Client: Which surface of the target, group V phospholipase A2, does this antibody Fv cover?

Target: MKGLLPLAWFLACSVPAVQGGLLDLKSMIEKVTGKNALTNYGFYGCYCGWGGRGTPKDGTDWCCWAHDHCYGRLEEKGCNIRTQSYKYRFAWGVVTCEPGPFCHVNLCACDRKLVYCLKRNLRSYNPQYQYFPNILCS

Starting design: VH: EVKLEESGGGLVQPGGSMKLSCVASGFAVLLFTMNWVRQSPEKGLDWVAEIQLDDNKVVTHYAESVKGRFTISRDDSKNSVYLQMNNLRPEDTGIYYCTPEAGPLRYWGQGTLVTVSA VL: DVVMTQTPLSLPVSLGDQASISCRSSQSLLDSDGDTLLHWFLQKPGQSPKLLIYKVSYRFSGVPERFSGSGSGTDFTLKISRVEAEDLGVYFCSQDGKGPVTFGGGTKLEIK

In silico complex, binder last:
């Protein structure tokens, strides 16, 4: 239960200051899963792209639920999850988060856990949930 | 709420120029491929141009019918996309929409009418 | 660019009839990931297009079950099992998986 969500990873941000952290997340998803992040995960289920409510629809949605919680914990510790960028490398199927300040490293770790989870759940990805309306999440 | 507001259309003579603007809210233009799509009664919906940021590089593509005459651009600080149209032709007449590529093109504004007529 | 060809251009129907609209692409829309990014839209007068069906056969939220999509490769069909008054308008197919997004020419569904 989170009253304050890191909102849509790619939606609800209408400010011209597009955050480097969200660009890093988009890049990591695309490199690890091979799929366009916005179209495949930007509106998926109850938690991917949206933070929210209800029971996650499937394994992919559970990945996003866990990620929303990971972001929530960092926000509680004072990290600006929307603007904080980090550096990572992707090679040979492995995401390596580069060393740095607490918020950099831990934001990268949240995103790394997400993308590994999404990759594990590619086989069960359900296109019916790809553009799931949040109002249906109880 | 996702909103798109197109503007800058109007009446222009063949050979003239015009610049269209699109202001987006509810999402960051930088994160999406943004499109211009036009619609006329005779030709229907007709994709015009796209702009995206891919690995920190601006990538643009144009329909063959507008290549060399139209330029798509964006200003991320204003969350806006633009279409500079030069050497306009009567067949460029239509309602111009800007749309984010969020899967199928399902977010549309009201559009802005461009009429190219002598 | 992929050319999308719709037939018919105009489809007069009586309410309660079944309607069938065809869309053909100039090349296969099956991508290397096994996705077929073929979508259907309805545009009513004075409105922007609204998504009905995505990826051939998935109904968008709020779209009635009387709408169904099918097809593969280059040949696709939208069916309406029982046409209602709110279904009238222009139907477009589109693809966004092969090069730039392209649209069919539209099919006007009208009474009589």
């Amino acid at each position: 239960m989170k009253g304050l969500l890191p909102l849509a990873w790619f939606l609800a941000c209408s400010v011209p200051a597009v955050q480097g952290g969200l660009l890093d997340l988009k890049s990591m998803i695309e490199k690890v899963t091979g799929k366009n992040a916005l179209t495949n995960y930007g509106f998926y289920g109850c938690y991917c792209g949206w933070g929210g409510r209800g029971t996650p629809k499937d394994g992919t949605d559970w990945c996003c639920w866990a990620h929303d919680h990971c972001y929530g914990r960092l926000e509680e510790k004072g990290c600006n999850i929307r603007t904080q960028s980090y550096k990572y490398r992707f090679a040979w199927g492995v995401v390596t988060c580069e060393p740095g300040p607490f918020c950099h490293v831990n934001l990268c770790a949240c995103d790394r856990k997400l993308v590994y989870c999404l990759k594990r759940n590619l086989r069960s990805y359900n296109p019916q949930y790809q553009y799931f309306p949040n109002i249906l999440c109880s | 709420e996702v909103k798109l507001e197109e503007s800058g259309g109007g009446l222009v003579q063949p050979g003239g120029s015009m610049k269209l603007s699109c202001v987006a809210s509810g999402f960051a233009v930088l994160l999406f491929t943004m499109n211009w799509v036009r619609q006329s009664p005779e030709k229907g919906l007709d994709w015009v141009a796209e702009i995206q940021l891919d690995d920190n590089k601006v990538v643009t593509h144009y329909a063959e019918s507008v290549k060399g005459r139209f330029t798509i651009s964006r200003d991320d600080s204003k969350n806006s996309v633009y279409l500079q149209m030069n050497n306009l032709r009567p067949e460029d007449t239509g309602i111009y929409y800007c749309t984010p590529e969020a899967g199928p093109l399902r977010y549309w504004g009201q559009g802005t009418l461009v009429t190219v007529s002598a | 660019d992929v050319v999308m060809t719709q037939t018919p251009l105009s489809l007069p129907v009586s309410l309660g009839d079944q309607a069938s609209i065809s869309c053909r692409s100039s090349q296969s829309l099956l991508d290397s990931d096994g996705d077929t990014l073929l979508h259907w839209f309805l545009q009513k007068p004075g409105q922007s297009p609204k998504l009905l069906i995505y990826k051939v056969s998935y109904r968008f939220s709020g779209v009635p079950e009387r709408f169904s999509g099918s097809g593969s490769g280059t040949d696709f069909t939208l069916k309406i099992s029982r046409v209602e008054a709110e279904d009238l308008g222009v139907y477009f197919c589109s693809q966004d998986g092969k090069g730039p997004v392209t649209f069919g020419g539209g099919t006007k569904l009208e009474i009589k």

Consultant: Numbering sequentially along each chain, VH covers a hydrophobic stretch that includes the target's Val18, Leu23, Leu38 and Phe43. VL lies against the target's Pro127 to Pro133, and both chains meet its Tyr131. All structures and binding effects here are predictions and may be mistaken.

Client: Does the VH L30W + A102L variant bind more tightly or more loosely than the starting design?

Consultant: Far more loosely, by prediction. VH Leu30 originally rests on the target's Leu23, and VH Ala102 on its Phe43. The larger side chains may crowd these spots, but the variant has no reliable pose to show it.

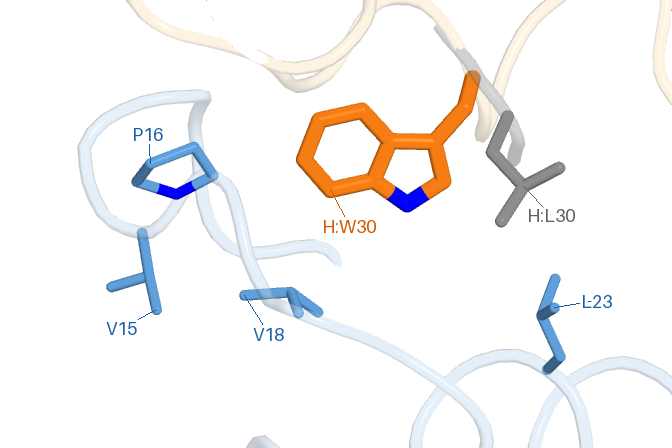
VH L30W near the target's Val18 and Leu23, with the old side chain gray, the new one orange and target residues blue. The close-ups each come from a single predicted structure, whose polar contacts are dashed; the description keeps to bonds found in a majority of the models.

Client: Should VL K55L + Y58R be avoided?

Consultant: Yes, predicted binding drops sharply. VL Lys55 hydrogen-bonds to the target's Gln130, which leucine's side chain cannot do, and VL Tyr58 lays its ring against the target's Pro127 and Gln128. Either loss could matter, though the new pose is too uncertain to say.

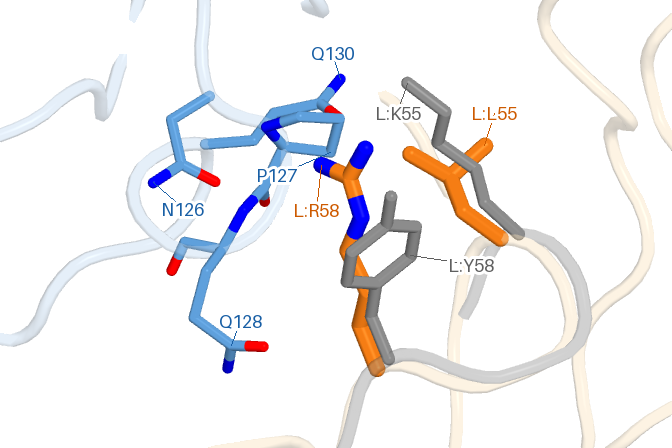
VL K55L + Y58R laid onto the earlier design's pose, beside the target's Pro127, Gln128 and Gln130.

Client: Good or bad for binding: VH R106I + VL R59K?

Consultant: Good, as modelled, and this becomes the running best. VH Ile106 keeps arginine's contact with the target's Tyr131, while Phe43 now meets VH Tyr107 instead. VH Ala102 and Gly103 gain backbone hydrogen bonds to the target's Tyr131 and Thr39, though VL residues 54 and 59 lose theirs to Gln128. An uncharged side chain may suit this aromatic patch, but neither mutation is tested alone.

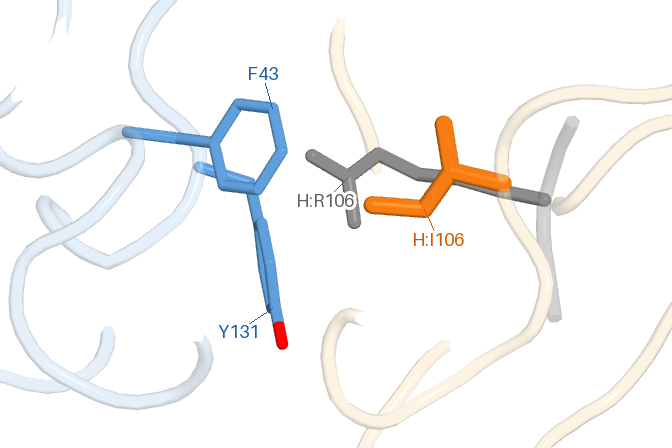
VH R106I beside the target's Phe43 and Tyr131.

Client: Relative to the running best, is VH P104L + VL Y58W a tighter or a looser binder?

Consultant: Much looser, in the prediction. Beforehand, VH Pro104 sits against the target's Tyr131 and VL Tyr58 against its Pro127. Losing proline's rigidity could unsettle CDR-H3, but no dependable pose emerges to separate the mutations' effects.

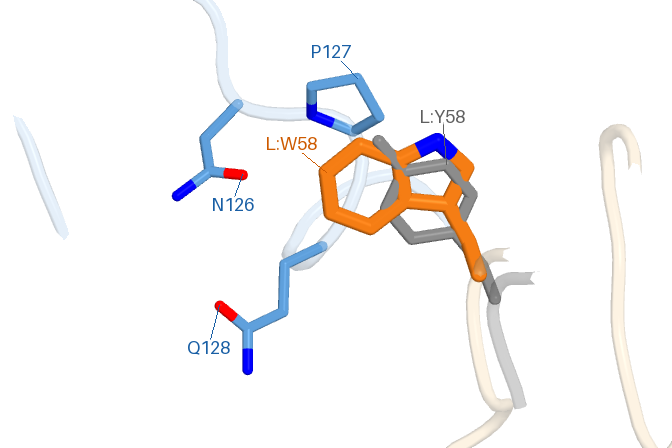
VL Y58W beside the target's Asn126, Pro127 and Gln128.

Client: True or false: with VH E101G + VL K59R, the binder no longer binds as well as the running best.

Consultant: False; it is expected to bind about as well. Neither position holds a steady target contact before or after, which fits, although VH Ala102 picks up the target's Leu38. The running best stays.

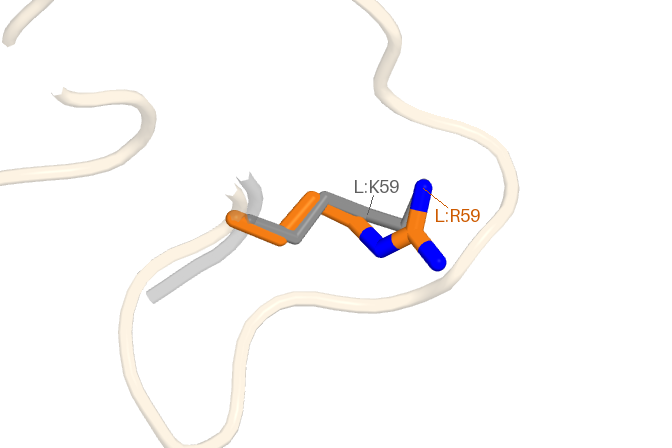
VL K59R, with no target residue close enough to be drawn.

Client: Does VH A102Y + VL Y54W + VL F60I tighten or loosen binding?

Consultant: It is predicted to loosen it greatly. All three original residues meet the target's Tyr131. VH Ala102 also touches Phe43, and VL Tyr54, a framework residue, hydrogen-bonds to the backbone of Pro127. Reshaping so much around one ring may be too disruptive, but the new contacts cannot be read with confidence.

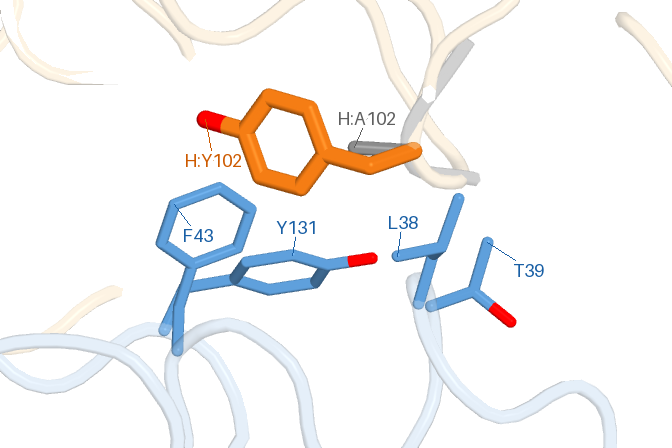
VH A102Y among the target's Leu38, Thr39, Phe43 and Tyr131.

Client: Should I steer clear of VH F32E + VL Y54I?

Consultant: Yes, computed binding falls steeply. VH Phe32 lies against the target's Leu11 and Leu38, unfavorable company for a charged glutamate. Isoleucine at VL 54 lacks both the ring that meets Tyr131 and the hydroxyl that can reach the target's backbone. With no trustworthy pose, both explanations remain inferences.

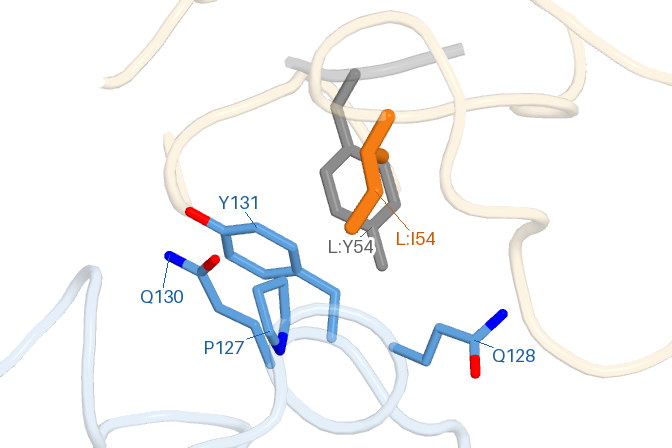
VL Y54I beside the target's Pro127, Gln128, Gln130 and Tyr131.

Client: Is VL K59R + F60R good or bad for binding?

Consultant: Good, the prediction says, and it is the new running best. Where VL Phe60 only leaned on the target's Tyr131, arginine hydrogen-bonds to that residue's backbone and lies against Pro133. The pose shifts: the restored VL Arg59 and VL Tyr54 regain their bonds to Gln128, VH Phe32 reaches Phe43, and VH Ala102 reaches Leu38. Losses include the bond to Thr39 and a salt bridge between VL Asp33 and the target's Lys35. K59R was part of a neutral variant earlier, so F60R is the likelier contributor, though it is not isolated.

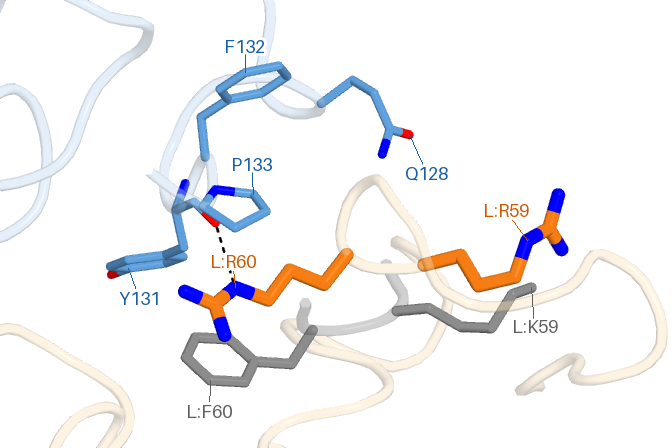
VL K59R + F60R beside the target's Gln128, Tyr131, Phe132 and Pro133.

Client: On this new background, is VH P104L + VL Y58W tighter or looser than the running best?

Consultant: Far looser, as computed. VH Leu104 still touches the target's Tyr131, and VL Trp58 spans Pro127 and Gln128, where tyrosine now reaches only Pro127. The pose shifts and even adds contacts elsewhere, so the contacts do not explain the drop.

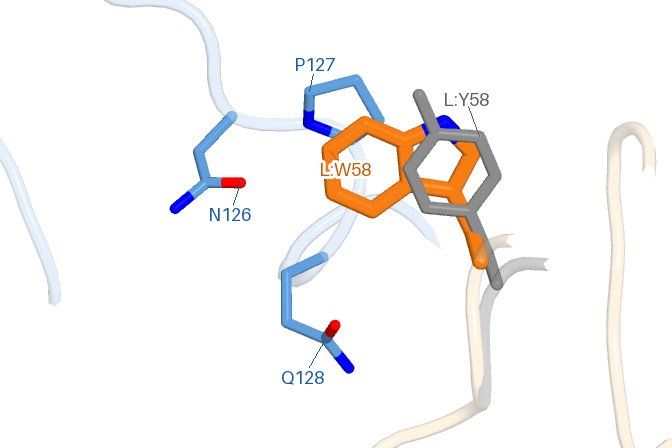
VL Y58W next to the target's Asn126, Pro127 and Gln128.

Client: True or false: VH L30M + P104L binds less well than the running best.

Consultant: True, and by a wide predicted margin. VH Met30 trades the target's Leu23 for Gln19, VH Leu104 loses steady contact with Tyr131, and VH Ala102 leaves Leu38. P104L recurs in these large losses, which suggests that proline helps shape the loop.

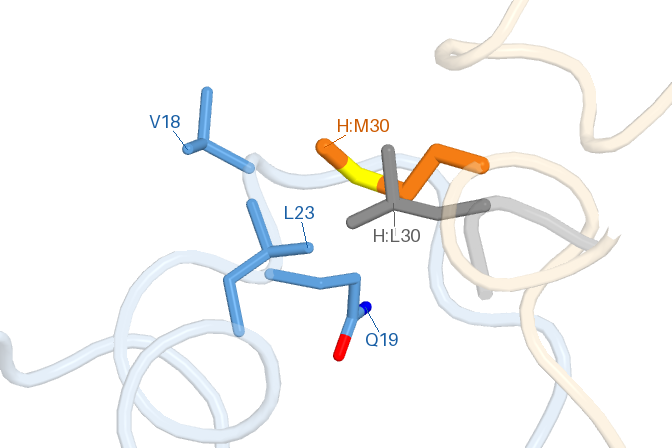
VH L30M near the target's Val18, Gln19 and Leu23.

Client: Does VH L30V + N56D + P104Y bind more tightly or more loosely?

Consultant: Much more loosely, according to the prediction. In the running best, VH Leu30 contacts the target's Leu23, VH Asn56 just grazes it, and VH Pro104 meets Tyr131. The variant shortens the first, charges the second and enlarges the third, and its pose is too doubtful to assign blame.

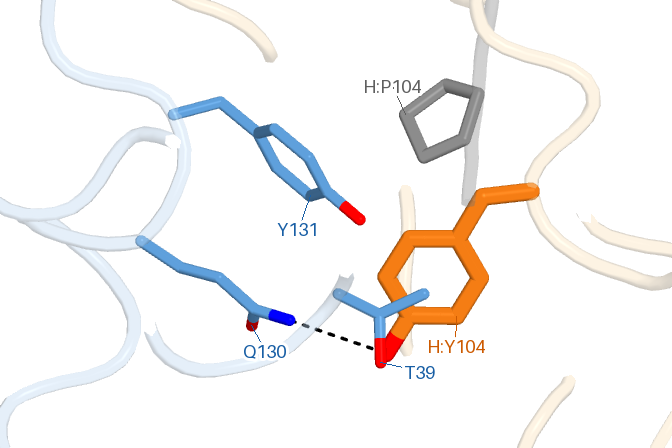
VH P104Y near the target's Thr39, Gln130 and Tyr131.

Client: Is VH P104F + VL Y54F one to avoid?

Consultant: Yes, modelled binding is far weaker. Both new rings touch the target's Tyr131, but VL Phe54 has no hydroxyl, and tyrosine's hydrogen bonds to the backbone of Pro127 and Gln128 disappear. VL Arg59 also loses its bond to Gln128. New bonds elsewhere apparently do not compensate, though replacing the proline may share the blame.

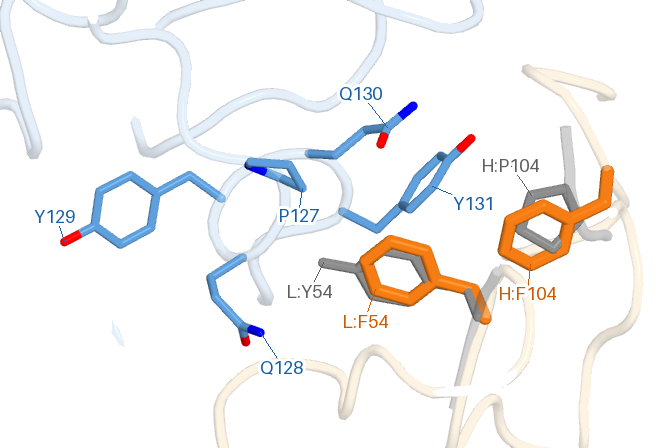
VL Y54F + VH P104F beside the target's Pro127 through Tyr131.

Client: Good or bad: VH L31I + VL Y54L?

Consultant: Very bad for predicted binding. VH Leu31 nestles against the target's Leu22 and Leu23, whereas isoleucine only brushes Leu23 and Leu38, so branching may matter. VL Leu54 touches Gln130 and Tyr131 but, like phenylalanine, gives up the hydrogen bonds to the target's backbone.

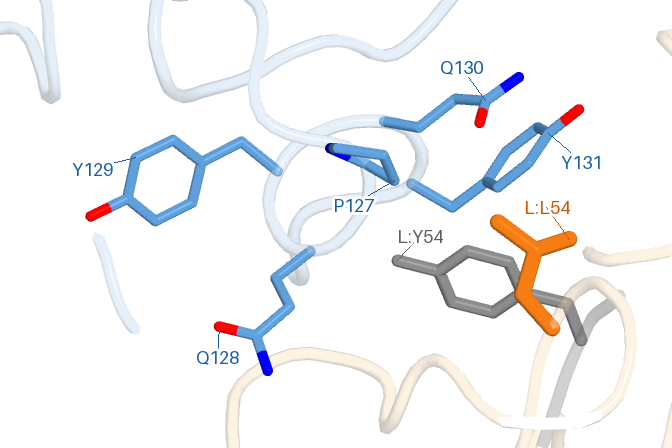
VL Y54L beside the target's Pro127 through Tyr131.

Client: Against the running best, is VH P104S + VL Y54H tighter or looser?

Consultant: Looser in the prediction, though less drastically. VH Ser104 still meets the target's Tyr131. VL His54 keeps that contact too, along with the bond to Pro127's backbone, but loses the one to Gln128. A ring that can donate a hydrogen bond may partly replace tyrosine, or serine may simply be a milder substitute for proline.

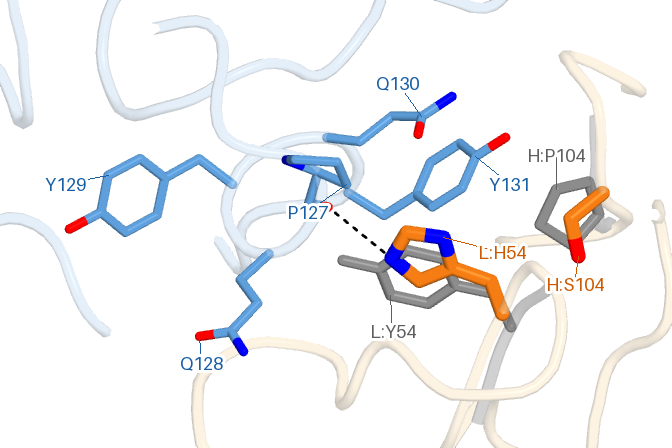
VL Y54H + VH P104S beside the target's Pro127 through Tyr131.

Client: True or false: VH A28P + VH D54K + VL Y58W falls short of the running best.

Consultant: False; it is predicted to bind better and becomes the running best. VH Ala28 only skimmed the target, whereas proline settles against its Leu22 and Trp50, and VH Leu31 and Phe32 now reach Trp50 too. Proline may stiffen CDR-H1 into a shape that fits this hydrophobic patch. VL Trp58 extends contact from Pro127 to Gln128, while VH 54 has no steady contact with either side chain. No mutation earns sole credit, but Y58W's presence here points to P104L in their earlier joint losses.

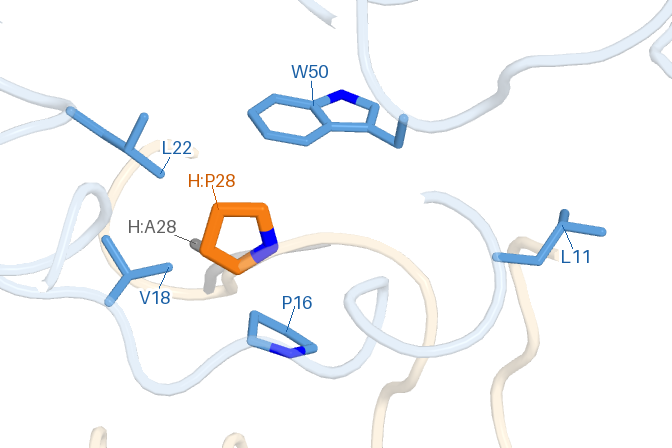
VH A28P near the target's Val18, Leu22 and Trp50.

Client: Does VH A102I + P104I make binding tighter or looser?

Consultant: Far looser, as modelled. The pose shifts, and VH Ile102 keeps the target's Phe43 and the backbone bond to Tyr131 but loses Leu38. VH Ile104 still touches Tyr131. So small a change in contacts hardly explains the drop; two branched side chains may strain the loop.

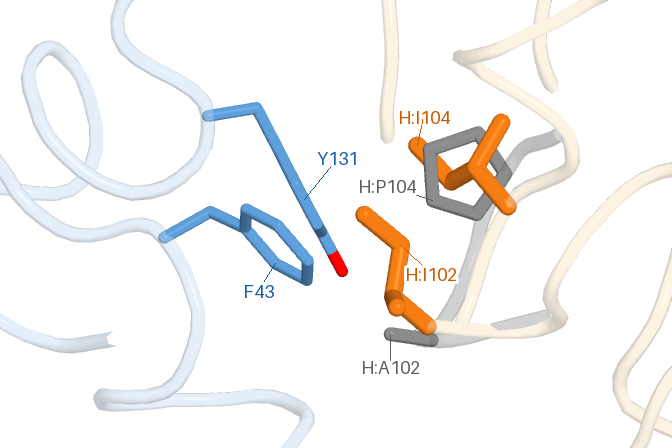
VH A102I + P104I beside the target's Phe43 and Tyr131, with the old binder laid onto the new pose.

Client: Should VH L30R + F32L be avoided?

Consultant: Yes, predicted binding drops. VH Arg30 hydrogen-bonds to the backbone of the target's Val18 but gives up leucine's contacts with Gln19 and Leu23. VH Leu32 retains Phe43 yet misses Leu38 and Trp50, which phenylalanine reaches. The new bond seems not to repay the lost hydrophobic contact.

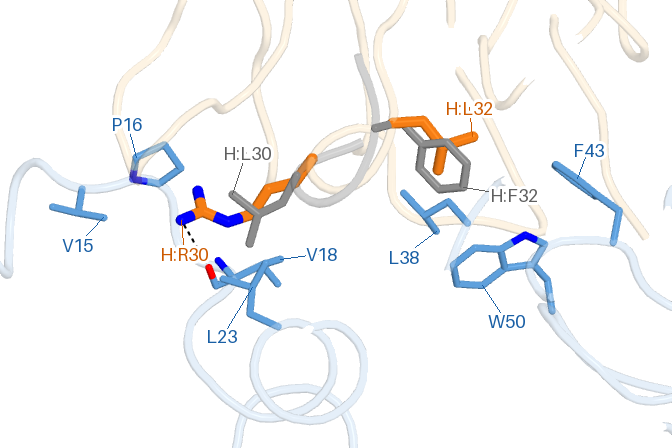
VH L30R + F32L near the target's Val18, Leu23, Leu38, Phe43 and Trp50.

Client: Which design is best overall?

Consultant: The one carrying VH A28P + D54K + R106I and VL Y58W + F60R, with VL 59 back at arginine. Its modelled interface is confident, and it is predicted to bind far better than the start.

Final design: VH: EVKLEESGGGLVQPGGSMKLSCVASGFPVLLFTMNWVRQSPEKGLDWVAEIQLKDNKVVTHYAESVKGRFTISRDDSKNSVYLQMNNLRPEDTGIYYCTPEAGPLIYWGQGTLVTVSA VL: DVVMTQTPLSLPVSLGDQASISCRSSQSLLDSDGDTLLHWFLQKPGQSPKLLIYKVSWRRSGVPERFSGSGSGTDFTLKISRVEAEDLGVYFCSQDGKGPVTFGGGTKLEIK

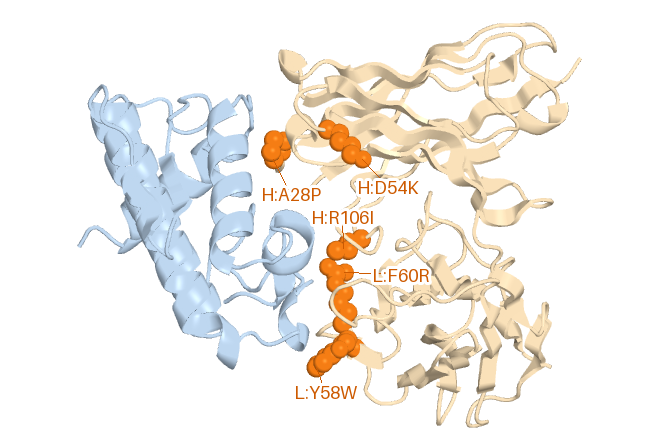
The whole final complex, with the target pale blue, the binder pale orange and side chains that differ from the start as orange spheres.

Client: What does this target want from a binder?

Consultant: The predictions favor hydrophobic side chains over the target's Leu22, Leu23, Leu38, Phe43 and Trp50: proline at VH 28, leucines at VH 30 and 31, and phenylalanine at VH 32. Around its Phe43 and Tyr131, they favor a small VH Ala102, a rigid VH Pro104 and a nonpolar VH Ile106.

Along the target's Pro127 to Pro133, they favor rings and hydrogen-bonding groups, especially those that reach its backbone: VL Tyr54, Lys55, Trp58, Arg59 and Arg60.

They disfavor enlarging VH Ala102, replacing VH Pro104 or VL Tyr54, and putting charge at VH 30 or 32. Every variant changes several residues, so these preferences for individual positions remain inferences.